# Tuning a minibinder against a Gardnerella phosphopantetheine transferase

An aspartate ringed by basic and aromatic binder side chains was the most distinctive residue of this site on the Gardnerella phosphopantetheine--protein transferase domain protein. All structures and binding outcomes here came from computation, not from experiments.

Target sequence: MIAGIGCDVVNVADFAQQMQDGNGWRSLFSTRELRQCAMRAQLKNDAEAIHVAARWAGKEAVIKAWCEAMSTLGLQYPYTLDNTPWASIEILDDSHGCPSVHLDAAVNEKLMQSLSTVPMIKTHNGLSIRWHVSLSHDGLLEDASAIASAFVILEIV

Starting binder, 63 residues: GDAARQAVLRRIRAFVRQRPSKAALIAEFKRLFAKYEEDSNMSMRLWYLYLKVRRYGPDFVDQ

Backbone model:
Amino acid sequence: MIAGIGCDVVNVADFAQQMQDGNGWRSLFSTRELRQCAMRAQLKNDAEAIHVAARWAGKEAVIKAWCEAMSTLGLQYPYTLDNTPWASIEILDDSHGCPSVHLDAAVNEKLMQSLSTVPMIKTHNGLSIRWHVSLSHDGLLEDASAIASAFVILEIV
Amino acid sequence: GDAARQAVLRRIRAFVRQRPSKAALIAEFKRLFAKYEEDSNMSMRLWYLYLKVRRYGPDFVDQ
């Protein structure tokens, strides 16, 4: 069943400009996410900021899908805005270059623990979750209208 | 520790609530980014707040 849906849109030009205000934005991402962003930019001969913005939109969309699922199920979302472990919510390319969602083990455990308390979900033998993500971008970096977007589904299998 | 990080976050939110100019906002966040450069946990929290305030304006801190 679909437990939640999230979407986010990021203005790439604004995001790229904000990235120039310091290097600390890197702390919102894992080392391997940033490595993939740099590799993607080199392979596609485009700006790293496009790929970073797309993954940020992905992380935001994951949180929106998770928060919707908790709200709809009458469960408590485990993080506050101040303690969301952004670097542990990864948007990574798989071996075919498709985006995928990867939660650190501790983060995934919090999701699974919450879901195990719902009677409808308790009847699922071998409770399983599946994340779906699609990333897109449009426009040129020098264009104020350039955007990156992400769409995420949290599925309970 | 986390109590010290929360105190800093409370202070920057209070600053944002005063609706500083865009230039003053950016300058204060840049000062904090430099101060906490080697504290990845604090940097993560400061950068999240910065991005949201830049996107949605100062009212974000009241959510």

That aspartate, target D21, met binder K30, W47, Y50 and R54. Binder helix 3 supplied most of the interface, laying M44, W47, Y48 and L51 across a hydrophobic surface bordered by target D8, D21, E60 and D82. Each design was made from the best one so far, called the parent, and compared with it.

## W47V

Binder W47, on helix 3, lay against target Q18, D21, G22, G24, W25 and L28. With valine there, the design ranked worse and was dropped. It gave no reliable pose, so its contacts were unknown. A short, branched side chain probably could not cover the surface that the target's glycines left open to a flat ring.

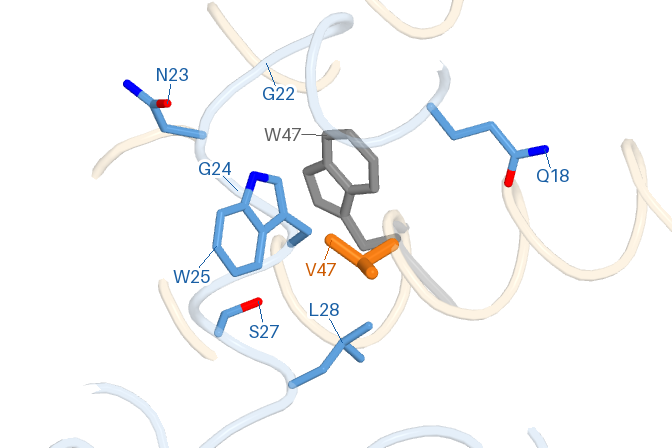
W47V laid onto the parent's pose, with the old side chain gray, the new one orange and target residues, including Q18, G24, W25 and L28, blue. The close-ups each come from a single predicted structure, whose polar contacts are dashed; the text counts only contacts that most of the models share.

## Y48K

Lysine replaced binder Y48, a helix 3 residue nestled among target W56, L81 and W86. The modelled interaction got weaker, and the parent stayed. K48 still touched W86, hydrogen bonded to the L81 backbone and formed a salt bridge with D82, but no longer reached W56. Binder M44 also lost target W86, and binder R45 lost D82. The new charge pair apparently did not repay the loss of aromatic packing and neighboring contacts.

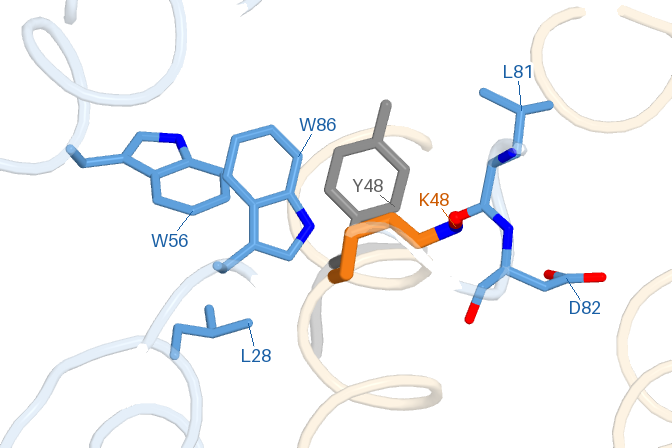
Y48K with target L28, W56, L81, D82 and W86.

## A14D + K30R

Binder A14, on helix 1, had no consistent target contact, while K30, on helix 2, formed a salt bridge with target D21. The pair was favored by the calculation and carried forward. R30 kept the bridge and D14 stayed out of contact; binder F33 gained packing against D21, while R45 lost its packing against target D82. Arginine's broad charged group may suit the carboxylate better, but neither replacement was tested alone.

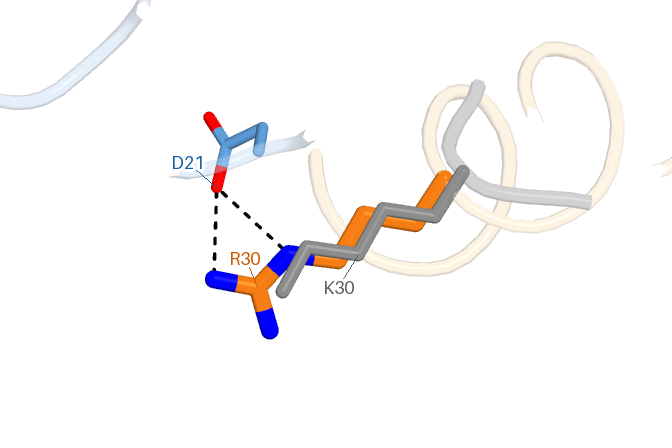
K30R beside target D21.

## R11E

This replacement reversed the charge of binder R11, a helix 1 residue with no lasting target contact. The design ranked better and became the parent. E11 made no steady contact either, so the contacts did not explain the gain. An effect on the binder's own charge balance was one possibility.

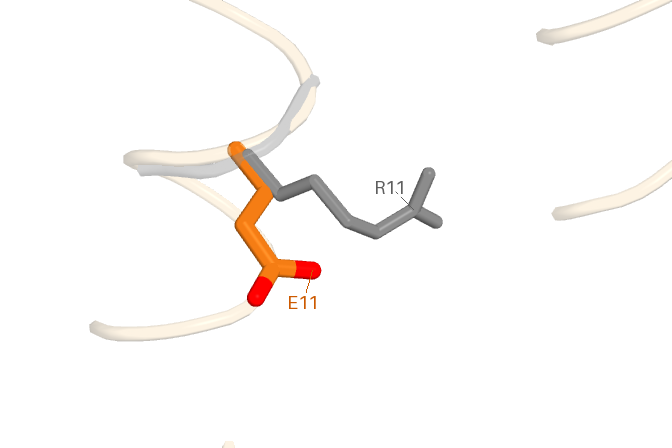
R11E, with no target residue near enough to draw.

## F33W + R45D

Binder F33, on helix 2, touched target D21, and R45, on helix 3, lay against target D82 and hydrogen bonded to its backbone. Replacing both was predicted to destabilize the complex greatly, so neither was kept. W33 reached D21 and G22, while D45 only grazed D82 and N83. Binder R30 traded its D21 salt bridge for a backbone hydrogen bond, and W47 lost target Q18 and D21. Repulsion near D82, crowding by the larger ring, or both could have been responsible.

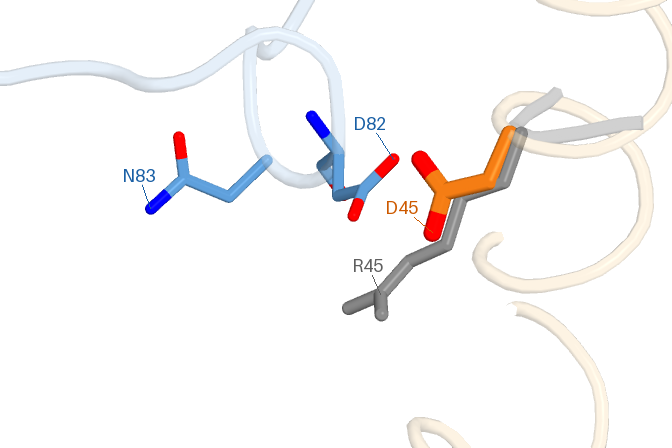
R45D beside target D82 and N83.

## S40Q

Binder S40, on helix 3, only brushed target S27. Glutamine left the ranking essentially unchanged, and the parent was retained. Q40 made the same marginal contact, suggesting that extra length found little to grip at this edge.

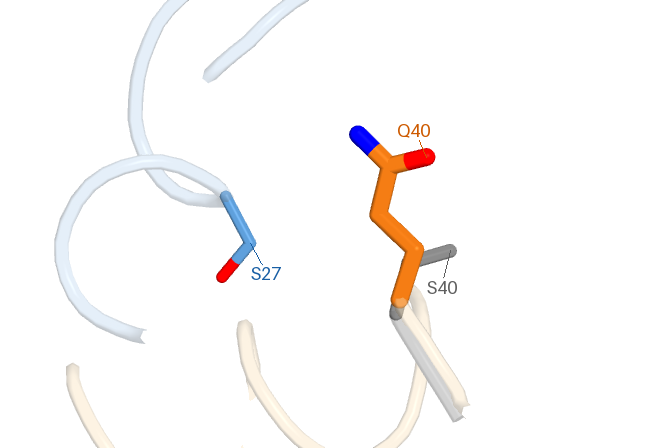
S40Q near target S27.

## R13N + Y50F

On binder helix 1, R13 formed a salt bridge with target D82. On helix 3, Y50 rested against target Q18 and D21 and hydrogen bonded to the latter. The double replacement ranked far worse and was discarded. No dependable pose emerged. Losing arginine's charge and tyrosine's hydroxyl may have loosened the hold on both aspartates at once, though the cost of each could not be separated.

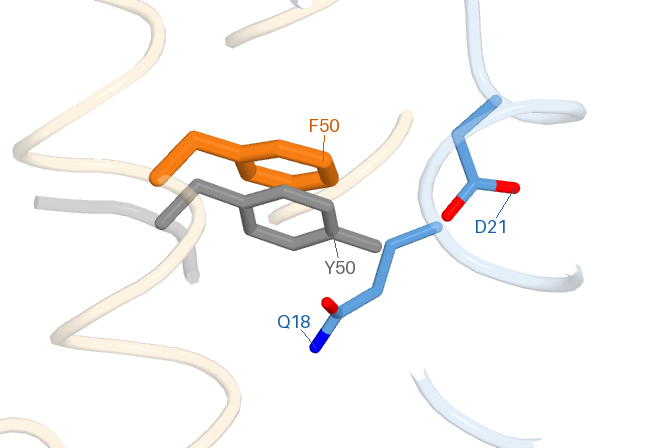
Y50F with target Q18 and D21.

## W47F

Phenylalanine replaced binder W47, whose indole spanned target Q18, D21, G22, G24, W25 and L28. The modelled interaction was about as strong as before, and tryptophan stayed. F47 touched only G24 and W25. Given the valine result, an aromatic face over that spot seemed to matter more than the indole's full reach.

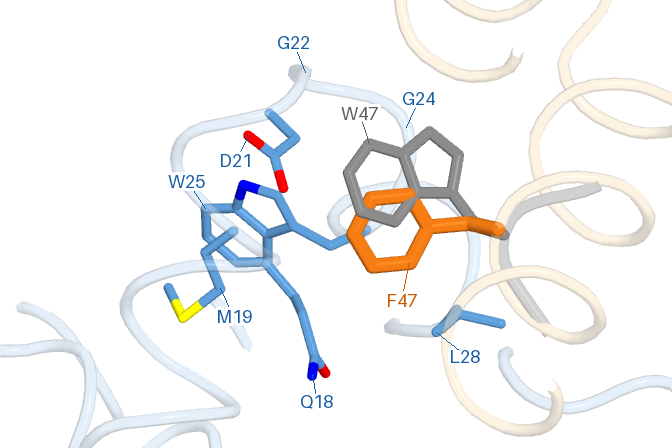
W47F among target residues including Q18, G24, W25 and L28.

## L51E

Binder L51, on helix 3, was tucked against target F15, Q18 and W56. Glutamate there was strongly disfavored by the calculation and was not kept. E51 still touched F15 and W56 and even hydrogen bonded to W56, while binder R45 and Y48 gained contacts with target N83 and D82, respectively. However, the carboxylate sat close to target E60. Burying a charge among aromatic rings, next to a like charge, probably outweighed those additions.

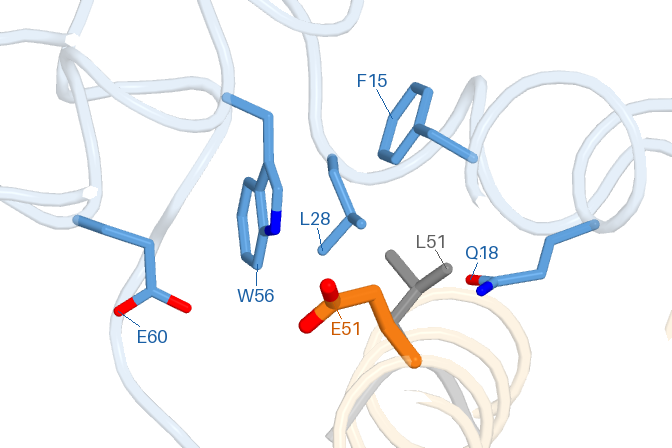
L51E with target F15, Q18, L28, W56 and E60.

## R13Y

Binder R13, the salt bridge partner of target D82, became tyrosine. The design ranked level with the parent, which was retained. Y13 hydrogen bonded to D82 and leaned on target L81. Either these contacts compensated for the bridge, or the bridge had contributed little.

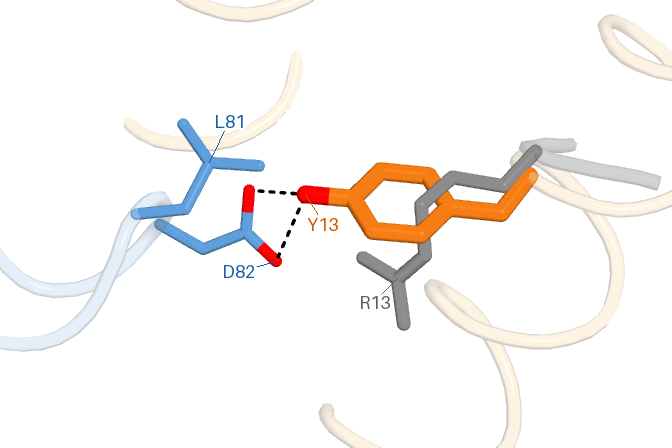
R13Y beside target L81 and D82.

## R30L + F60V

Binder R30 was paired with target D21, while F60, on helix 4, made only glancing contact with target L81. With both replaced, the modelled interaction got much weaker, and the design was set aside. L30 still touched D21 but could not form a salt bridge, and V60 remained marginal. Binder F33 lost D21, although M44 and L49 gained packing on target L28 and L81, respectively. The missing charge pair was a plausible cause, but the smaller residue at 60 might also have disturbed the binder's fold.

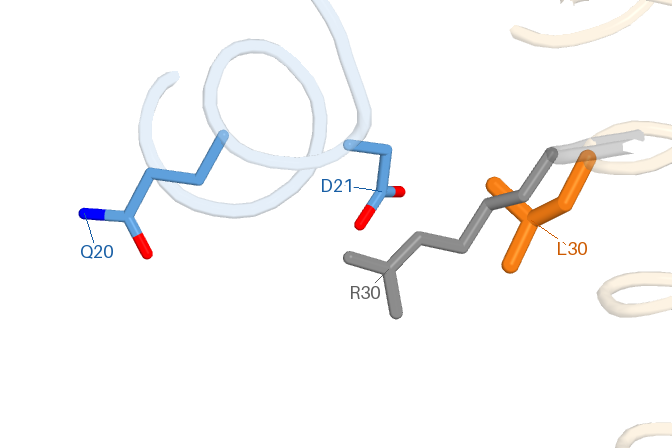
R30L with target Q20 and D21.

## L9E + R54N

Binder L9, on helix 1, rested against target D82, and R54, on helix 3, lay along target Q18 and formed a salt bridge with D21. These replacements together were expected to hurt substantially, and the parent stood. The pose was too uncertain to read. By inference, an acid near D82 and a lost positive charge near D21 would each suit this acidic site poorly.

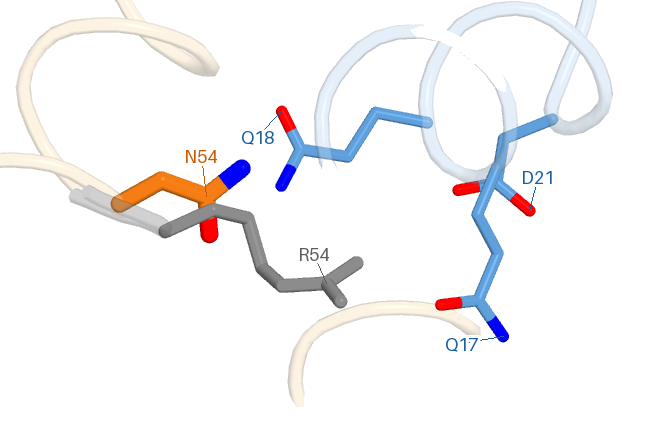
R54N laid onto the parent's pose, with target Q17, Q18 and D21.

## W47Y

Tyrosine took the place of binder W47 over the target patch running from Q18 to L28. The design ranked worse, so tryptophan remained. Y47 touched G24, W25 and L28 and hydrogen bonded to the backbones of Q18 and M19. Since phenylalanine had been tolerated, the hydroxyl was the likely liability: shedding its water or positioning the ring for those bonds may have cost more than they returned.

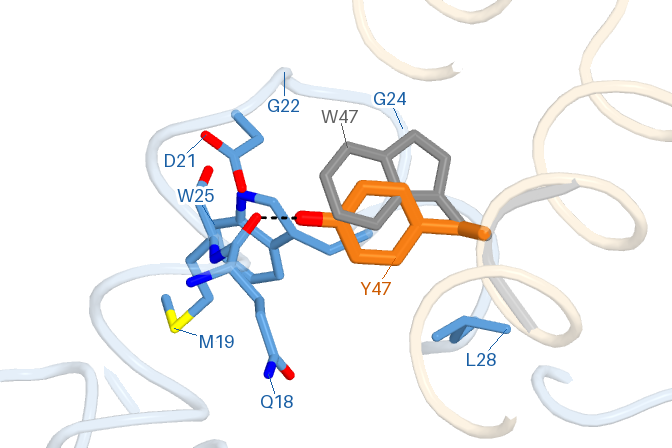
W47Y among target residues including Q18, M19, G24, W25 and L28.

## M44V

Binder M44, on helix 3, made a backbone hydrogen bond to target S27 and packed against S27, P85 and W86. Valine was predicted to destabilize the complex and was not adopted. V44 preserved the S27 interactions but fell short of P85 and W86, suggesting that methionine's flexible length served to bridge these parts of the target.

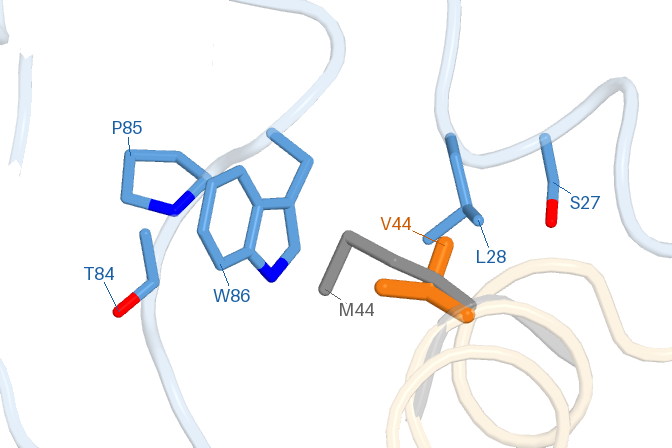
M44V with target S27, L28, T84, P85 and W86.

## D62N

Binder D62, on helix 4, had no persistent target contact. Its replacement with asparagine was expected to help, and this design became the parent. N62 also stayed out of contact, but binder R5 now touched target D82 and N83 and formed a salt bridge with D82. Meanwhile, binder R13 lost its D82 bridge, F33 lost target D21 and Y48 lost target L81. Removing a negative charge may have eased the approach to an acidic surface, but no direct contact explained the result.

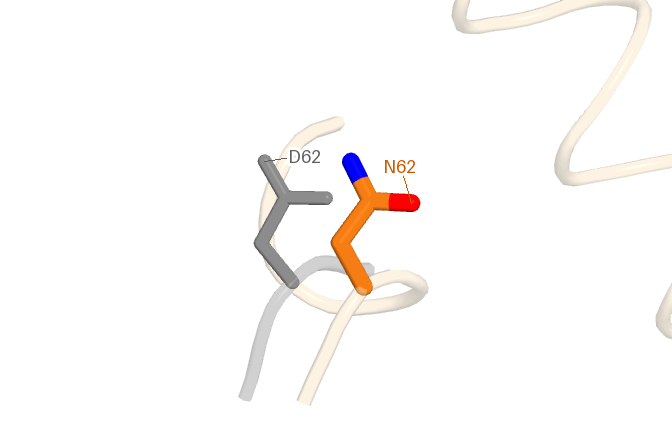
D62N, with no target residue close enough to show.

## S43M + R45Y

In the new parent, binder S43 skimmed target G24 and S27, and its helix 3 neighbor R45 only grazed D82. The pair of replacements was disfavored by the calculation and dropped. M43 settled on G24 and Y45 on D82. Binder R5 and Q6 gained hydrogen bonds to D82 and Y48 regained target L81, while R5 lost N83 and L49 lost D82. These mixed shifts offered no clear explanation, though losing positive charge near D82 may have contributed.

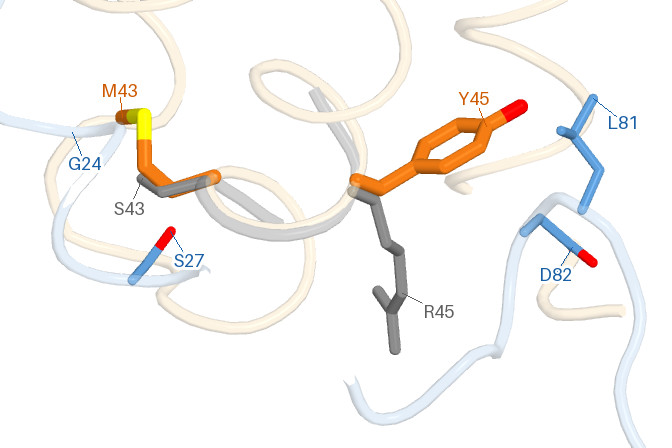
S43M + R45Y with target G24, S27, L81 and D82.

## R11E + A14D + K30R + D62N

The best design overall carried these replacements, ranked far better than the start and had a confidently predicted interface. Of the changed residues, only R30 contacted the target steadily.

Final binder: GDAARQAVLREIRDFVRQRPSKAALIAEFRRLFAKYEEDSNMSMRLWYLYLKVRRYGPDFVNQ

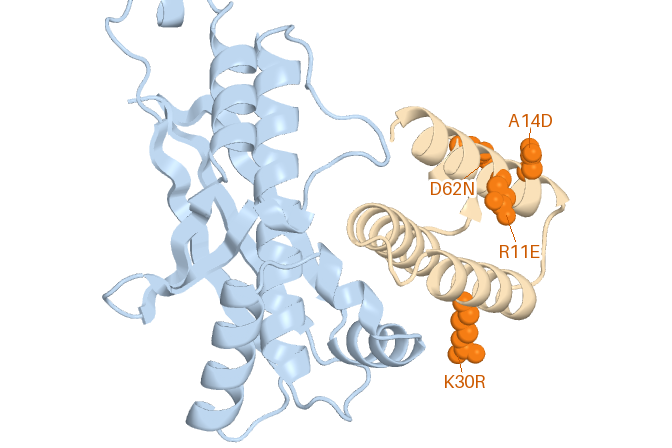
The final complex, with the target pale blue, the binder pale orange and the side chains changed by R11E + A14D + K30R + D62N as orange spheres.

## What this target wants from a binder

The predictions favored a hydrophobic face on binder helix 3. That meant a long side chain at 44 reaching target P85 and W86, tryptophan or phenylalanine at 47 over G24 and W25, tyrosine at 48 against W56 and W86, and leucine at 51 beside F15 and W56.

Around that face, they favored positive charges and hydrogen bond donors. Binder R30, Y50 and R54 engaged target D21, although the evidence for each came from paired replacements. Target D82 accepted different partners, ending with binder R5. Binder K52 and R55 paired with target E60 and D8, respectively, but were never varied.

The calculation disfavored valine at 44 or 47, tyrosine at 47, lysine at 48 and especially glutamate at 51. Paired replacements that put an acid near target D82 or removed a polar partner of D21 also ranked far worse. Extra hydrogen bonds did not guarantee stronger predicted binding, whereas charge changes away from the interface, at 11 and 62, were expected to help.